The target is the putative regulatory protein E7454_04635 from Eubacteriales, or possibly one domain of it. Its site combines an exposed strand edge with neighboring loops and helices.

Target sequence: MKLMNIGFGSMIAASRLLAIVTPDSAPIKRLVQEARDRGMLIDASYGHKTKTVLLMDTDHIILSAVAPETLSARWTEGQEGEE

Starting design, a 94-residue minibinder: EKLKPISVIVVSENIANASEKILERLMNLLIDILEEKLKGNPKLLKKAKEYIRKMFKERNIKEFKLPIYALEDGTPVEYVKFKKNGTEKIIYKQ

A model of the two together, with the target as the first chain:
Amino acid sequence: MKLMNIGFGSMIAASRLLAIVTPDSAPIKRLVQEARDRGMLIDASYGHKTKTVLLMDTDHIILSAVAPETLSARWTEGQEGEE
Amino acid sequence: EKLKPISVIVVSENIANASEKILERLMNLLIDILEEKLKGNPKLLKKAKEYIRKMFKERNIKEFKLPIYALEDGTPVEYVKFKKNGTEKIIYKQ
């Protein structure tokens, strides 16, 4: 299982990541609030500005202060390491 | 001309293993984002929605970035992320 760093020492399993999106749209803001209300929100931004919202195959929503381009590159590297 | 990112969407090939409920939620989310970001370009919006629905229906999803950029006047453009030489370049319409 490959782990990817999503900021401040937080790690996720790259194989469980479904999507990397920006938090700048109303549908994403609603999704985040719904996840918070369901107890499925994981805030890994540690008080910094959220730059990325991560959707997991476990129905969790994760907030990260790492730029989406950086997380995308880390996901790609983790996937290559699987092989 | 100068391009500005307005959205970054990356869809993992892991999506084939997600439950049907999660896949439907993700597909609807991506479509809702596209409707917001591409409302000024109905032809591109129609094509992007068809692409997303096909990807989810076939469950043959590859990682892709659908960065949606706009010219300085707000005109939406479509591009595919390209190979870099220390920089990322934009290829219009793939």
């Amino acid at each position: 299982m490959k782990l990817m760093n999503i900021g401040f020492g937080s790690m996720i399993a790259a194989s469980r990541l479904l999507a990397i999106v920006t938090p700048d749209s109303a549908p994403i803001k609603r999704l985040v609030q719904e996840a918070r209300d369901r107890g499925m929100l994981i805030d890994a931004s540690y008080g910094h500005k959220t730059k990325t919202v991560l959707l997991m195959d476990t129905d969790h929503i994760i907030l990260s202060a790492v730029a989406p381009e950086t997380l995308s590159a880390r996901w790609t590297e983790g996937q290559e390491g699987e092989e | 001309e100068k391009l500005k990112p307005i959205s970054v969407i990356v869809v993992s090939e892991n999506i084939a293993n997600a439950s049907e409920k999660i896949l439907e939620r993700l597909m609807n989310l991506l479509i809702d984002i596209l409707e917001e970001k591409l409302k000024g370009n109905p032809k591109l919006l129609k094509k992007a929605k068809e692409y997303i629905r096909k990807m989810f229906k076939e469950r043959n999803i590859k990682e892709f970035k659908l960065p949606i950029y706009a010219l300085e006047d707000g005109t939406p453009v479509e591009y595919v992320k390209f190979k870099k030489n220390g920089t990322e370049k934009i290829i219009y319409k793939q």

All structures and binding outcomes here are computed, not measured in a laboratory. Mutations are always in the binder, and target residues are labeled as such. Each variant is built on the reference, the best design so far, which changes only when a variant surpasses it.

Initially, the binder's first strand and the following loop pair with target L18 and I20, while its second helix lies across target P27 and I28.

The first variant combines S12T, A18L, E63I and K65R, and its predicted affinity is diminished versus the reference. In the reference, S12 hydrogen-bonds to the backbone of target L17 and L18, A18 rests on target L18, E63 meets target W75, and K65 bonds to target S72. The variant cannot be placed reliably. Added bulk at 12 or 18 may crowd the strand pairing, but no mutation is isolated.

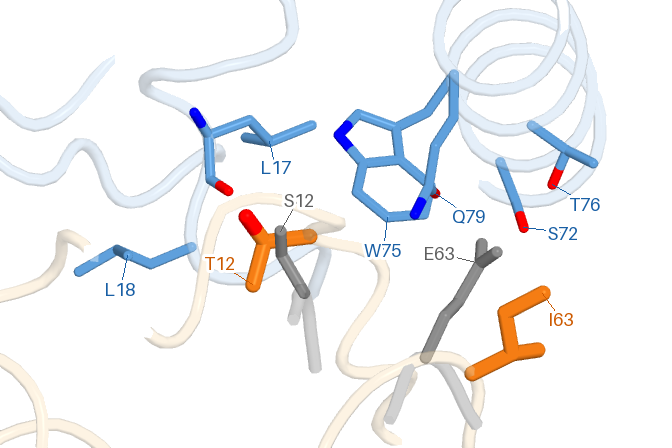
S12T and E63I laid onto the earlier pose near target L17, L18 and W75, with old side chains gray, new ones orange and target residues blue. Throughout, dashed lines are the polar contacts of just the one model drawn; only those that persist from model to model count as bonds in the text.

The R25K mutant should bind about as well as the reference, which stays in place. On the second helix, lysine reproduces arginine's salt bridge to target D59 and its proximity to the like-charged target R38. Binder K37 gains a hydrogen bond to the backbone of target D24, without evident benefit.

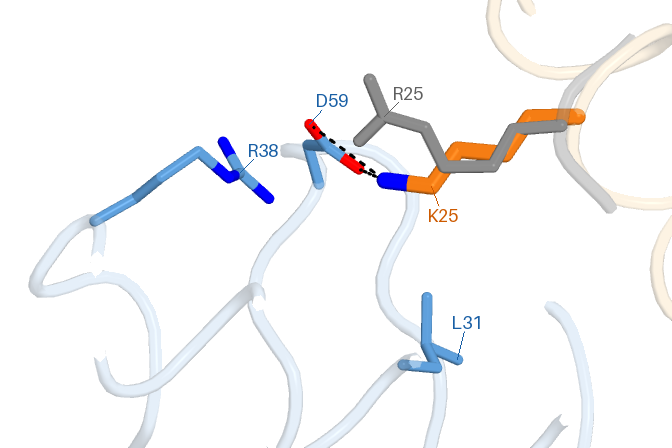
R25K with target L31, R38 and D59.

When it comes to I9N with N14Y, predicted binding gets far worse. I9 only grazes target I20, whereas N14, in the first helix, hydrogen-bonds to the backbone of target A14, S15 and L17. No dependable pose emerges. A tyrosine ring is unlikely to reproduce that compact amide's network, although I9N may also contribute.

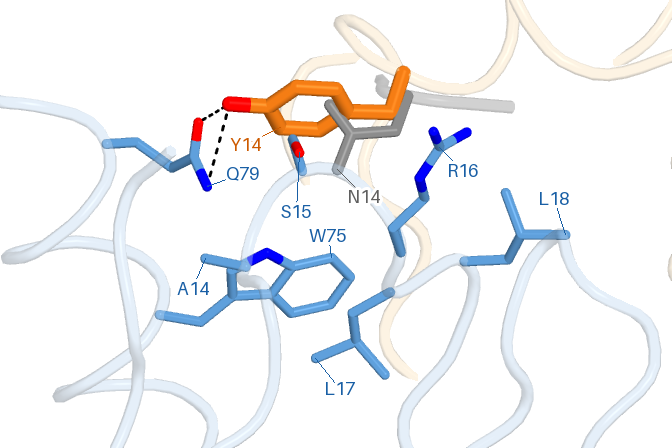
N14Y with target A14, S15 and L17.

I33E with K37F is a probable impairment of binding. In the second helix, I33 covers target P27 and I28, and K37 forms a salt bridge with target D24. The variant's placement is uncertain, plausibly because it puts a charge against a nonpolar patch and removes another from an ion pair.

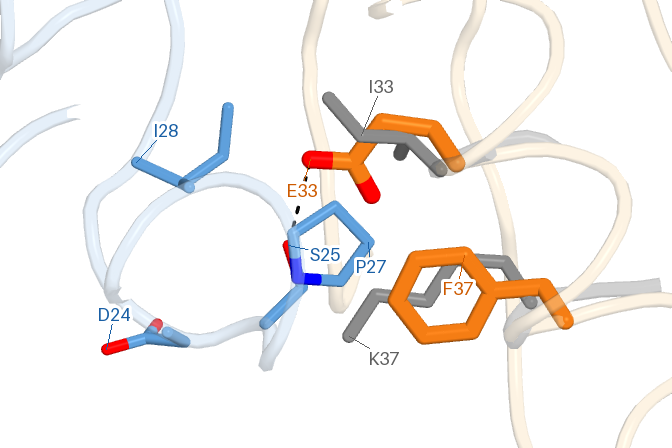
I33E and K37F with target D24, P27 and I28.

Following V11Q, I22M, R25Y and L26I, the target is expected to be bound far worse than by the reference. V11 and L26 originally touch target L18, the former lightly, while I22 lies against target D57 and R25 pairs with target D59. Tyrosine cannot keep that salt bridge, but with four mutations and no trustworthy pose, the cause remains open.

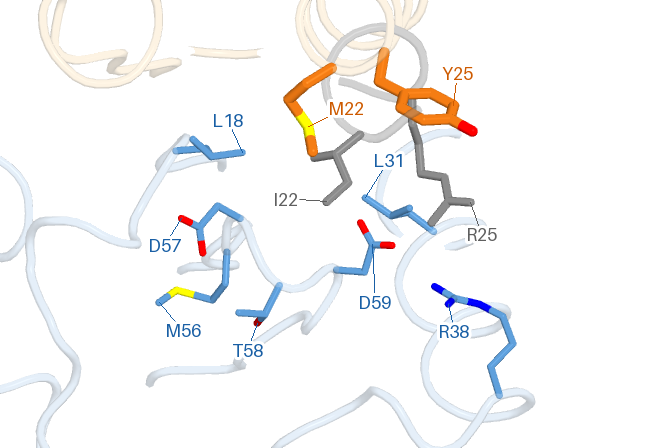
I22M and R25Y with target L18, D57 and D59.

Versus the reference, the variant carrying V10R, E13K, D32N and E36G is predicted to bind far worse. V10 pairs with target I20, E13 brushes target W75, D32 meets target P27, and E36 bonds to the backbone of target A26. The new complex is poorly defined. Arginine may be hard to accommodate at the strand, and glycine both removes a side chain and tends to loosen helices.

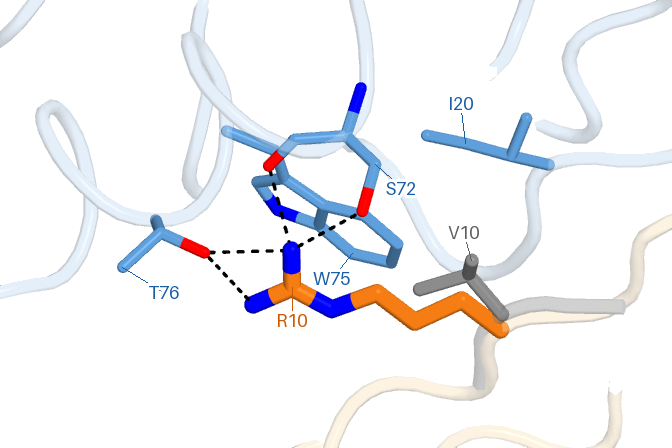
V10R with target I20, S72 and W75.

With R25I alone, modelled affinity is diminished, and the binder has no well-defined position. Isoleucine cannot form a salt bridge with target D59. Since lysine was tolerated, positive charge appears more important here than arginine's particular shape.

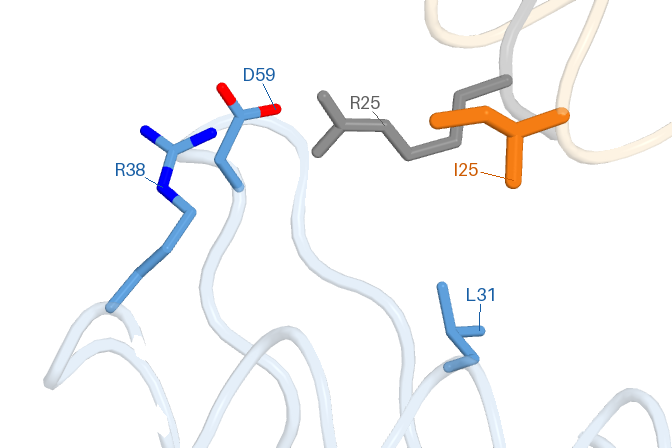
R25I with target L31, R38 and D59.

The L29W mutant should bind less avidly than the reference. From the second helix, L29 nestles among target P27, I28, L31 and L55. Tryptophan yields no reliable pose, which suggests that the rigid indole is too large for this hydrophobic hollow.

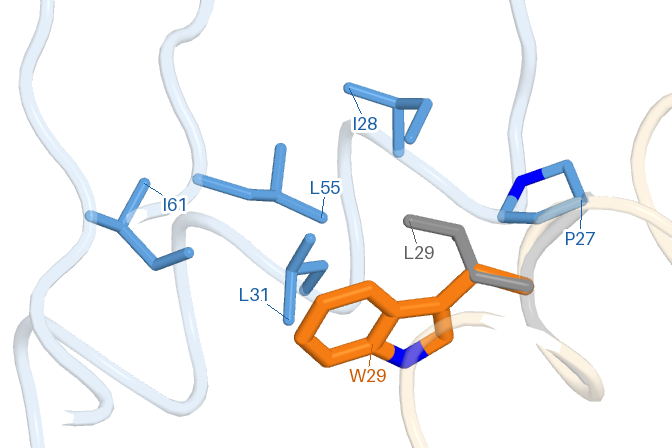
L29W with target P27, I28, L31 and L55.

With S7A, I22T, E63V and F82I, predicted binding gets better, and this variant becomes the reference. Position 7 still skims target T22. Binder T22 gives up isoleucine's contact with target D57 and grazes target L18, V63 trades target W75 for light contact with target T76 and Q79, and position 82 stays off the interface.

Elsewhere, binder V8 gains a backbone hydrogen bond with target T22 and K37 settles against target S25. Binder R25 is no longer close to target R38, and L29 loses target L31. Longer strand pairing and less repulsion could explain the gain, but no single mutation can be credited.

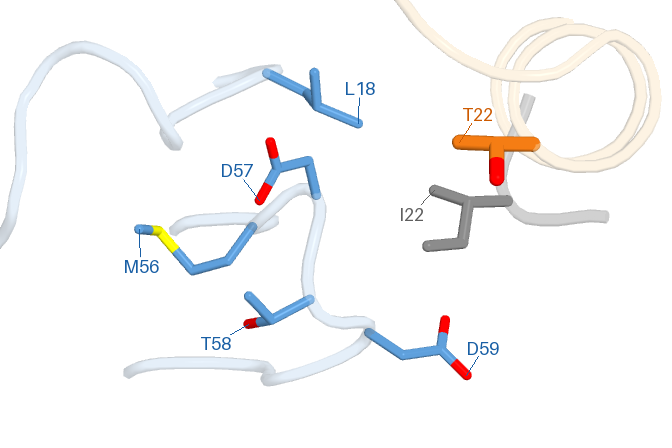
I22T with target L18 and D57.

N14I with E36D is a probable large impairment. Isoleucine has no side-chain groups to replace the bonds from N14 to target A14, S15 and L17, while aspartate shortens the side chain that reaches target A26. The pose is unresolved, but this is the second steep decline involving loss of N14.

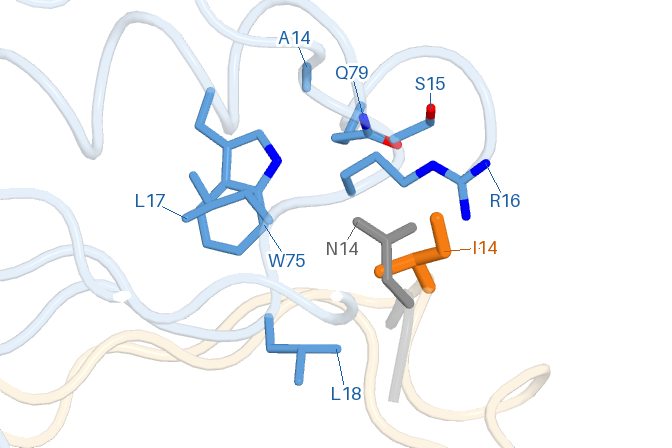
N14I with target A14, S15 and L17.

Following V8K, I9L, L30F and K65Q, the target should be bound worse than by the reference. V8 bonds to target T22 and rests on target P68, whereas K8 loses those bonds and makes only glancing contacts. L9 still brushes target I20, and Q65 loses a light contact with target S72. F30 presses more closely on target V21, but binder I33 loses that same contact. Frayed strand pairing is a plausible cause.

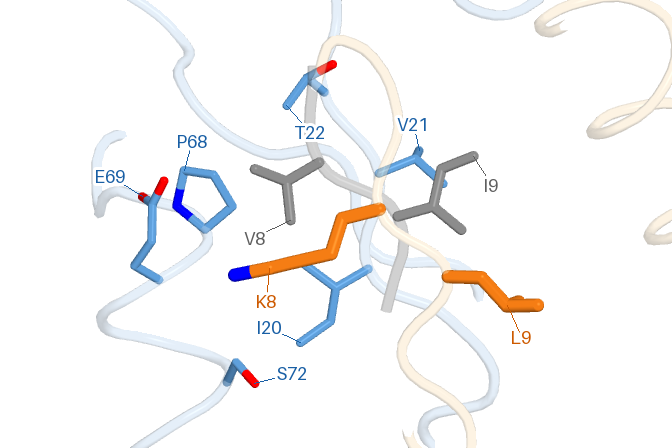
V8K and I9L with target I20, V21, T22 and P68.

Versus the reference, V10L with R25N, D32S and I33K binds far worse in the prediction, with no settled pose. Beforehand, V10 contacts target I20 and W75, R25 target D59, D32 target P27, and I33 target V21, P27 and I28. The variant removes a salt bridge and again puts charge on the nonpolar patch, and either could contribute.

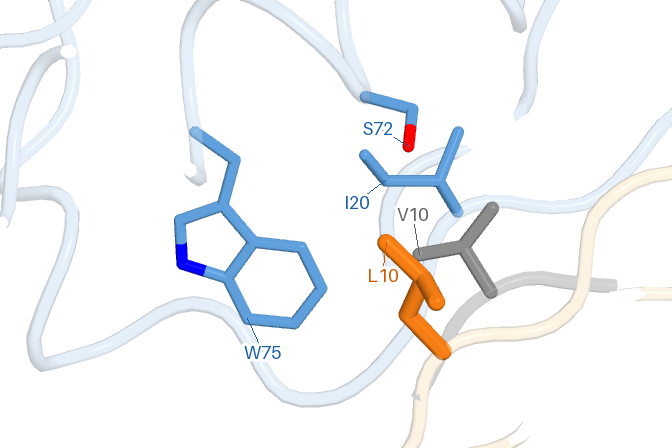
V10L with target I20, S72 and W75.

With P5Q, computed affinity is improved, and the mutation is carried forward. Proline, early in the first strand, makes no lasting contact, while glutamine just reaches target E69. Binder K37 also gains a bond to the backbone of target D24. These small changes explain little with certainty, though removing proline may let the strand adjust.

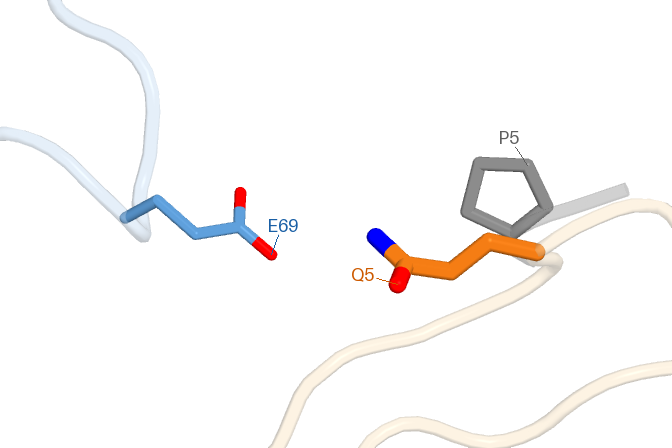
P5Q with target E69.

The mutant with I6L, V11K, D32S and K37L should bind far less avidly than the reference. I6 lightly touches target T22 and D24, V11 does likewise with target L18 and W75, and D32 rests on target P27. Leucine cannot replace K37's salt bridge and hydrogen bond with target D24. That is a likely cost, although the uncertain pose leaves all four mutations suspect.

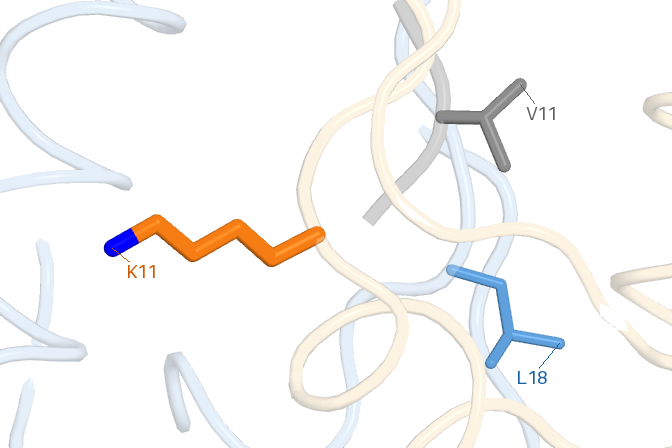
V11K laid onto the earlier pose beside target L18.

When it comes to V10E, predicted binding gets worse. Glutamate retains the backbone pairing and side-chain contact with target I20 but loses valine's contact with target W75. Both E10 and binder K65 now hydrogen-bond to target S72. In this setting, the new bonds apparently do not repay the cost of placing a carboxylate in partly nonpolar surroundings.

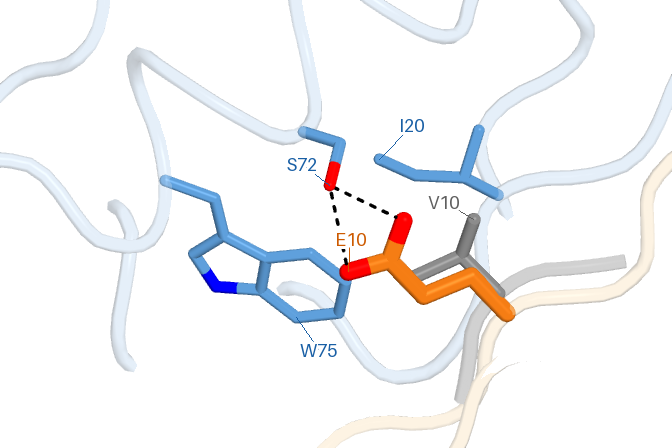
V10E with target I20, S72 and W75.

V8Y with V10E is a probable improvement, and both mutations enter the reference. Y8 keeps valine's bonds to target T22 and its contact with target P68, while also lying against target I20 and hydrogen-bonding to target S72. E10 bonds to target S72 too, and here touches target W75. Because V10E alone was unfavorable, tyrosine makes the difference, probably by offering both a broad ring and a hydroxyl. Whether it needs E10 is untested.

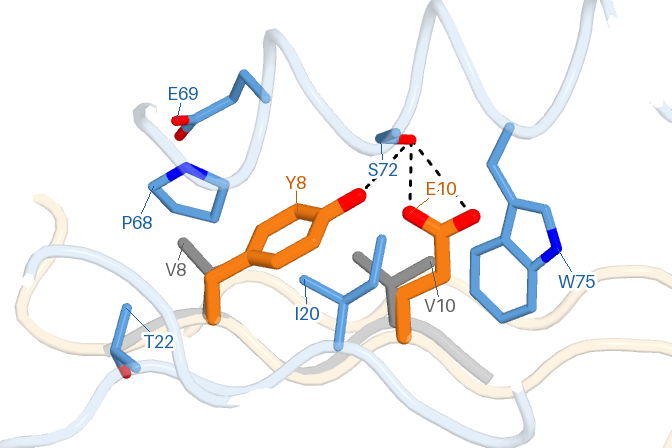
V8Y and V10E with target I20, T22, P68, S72 and W75.

Following Q5G, I15M, D32N and E36F, the target is expected to be bound far worse. In the reference, Q5 now hydrogen-bonds to target E69, I15 lies on target L18, D32 meets target P27, and E36 bonds to the backbone of target A26. Glycine and phenylalanine lack polar side chains for those bonds, but the variant is too uncertainly placed to apportion the loss.

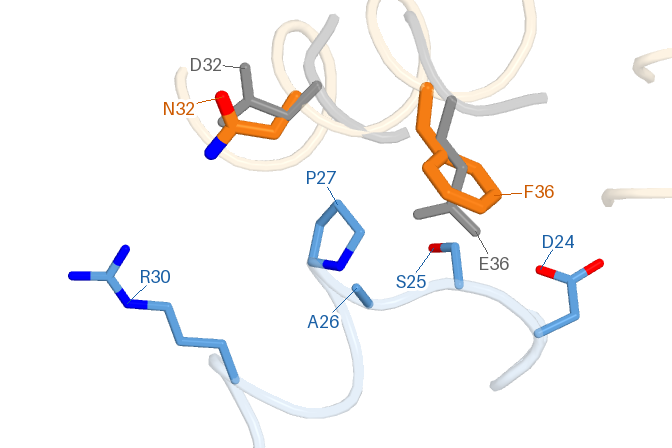
E36F and D32N with target S25, A26 and P27.

Versus the reference, L23K with E36D is predicted to bind better, and both are kept. Position 23, in the second helix, makes no persistent target contact before or after. D36 preserves glutamate's interactions with target S25 and A26 and adds contact with target P27. Binder L26 gains target A19, while I9 loses target V21 and E10 loses target W75. The shorter acid may fit more snugly, though L23K could act indirectly. Its tolerance here points to N14I as the likelier problem in the earlier pairing with E36D.

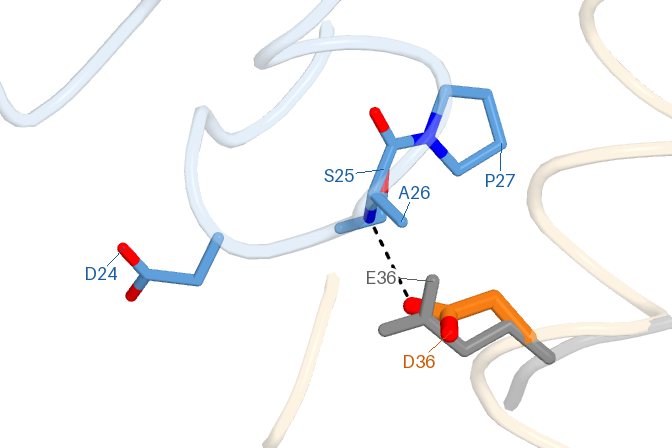
E36D with target S25, A26 and P27.

With L30V and P67E, modelled affinity is diminished versus the reference. Shortening L30 in the second helix removes a light contact with target V21, while position 67, in the second strand, remains off the interface. Binder I9 regains target V21, but Y8 loses target I20 and L26 loses target A19. Either mutation might shift the binder enough to loosen this packing.

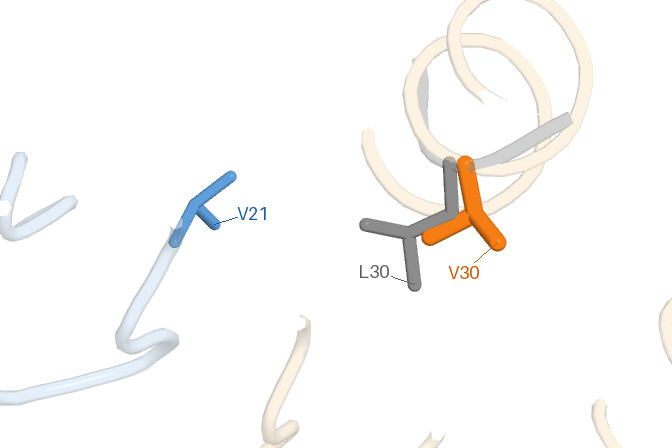
L30V with target V21.

The best design overall is the variant that introduced L23K and E36D, which also carries P5Q, S7A, V8Y, V10E, I22T, E63V and F82I. It is predicted to bind far better than the starting design, with a confidently modelled interface.

Final sequence: EKLKQIAYIEVSENIANASEKTKERLMNLLIDILEDKLKGNPKLLKKAKEYIRKMFKERNIKVFKLPIYALEDGTPVEYVKIKKNGTEKIIYKQ

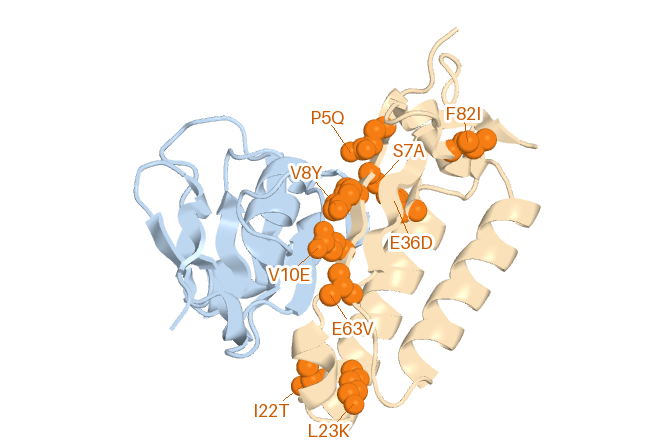
The final complex, with the target pale blue, the binder pale orange and side chains that differ from the start as orange spheres.

The predictions favor a binder that pairs its backbone with target L18, I20 and T22 through positions 12, 10 and 8. Tyrosine at 8 covers target I20 and P68 and bonds to target S72, while glutamate at 10 is favored only in its company. Glutamine at 5 reaches target E69. Small polar side chains, S12 and N14, engage the backbone of target A14, S15 and L17, and binder S12, E13 and V63 lie against target W75.

Along the second helix, the predictions favor aliphatic L29 and I33 over target P27 and I28, an acid at 36 beside target S25 and A26, and lysine at 37 beside target D24. Positive charge at 25 is preferred in the starting design, although its salt bridge is not among the final contacts.

The clearest mutations to avoid are tryptophan at 29, isoleucine at 25, and glutamate at 10 without tyrosine at 8. Replacing N14, placing charge at 33, putting lysine at 8 or making 37 hydrophobic also appears unfavorable, though that evidence comes only from combined mutations.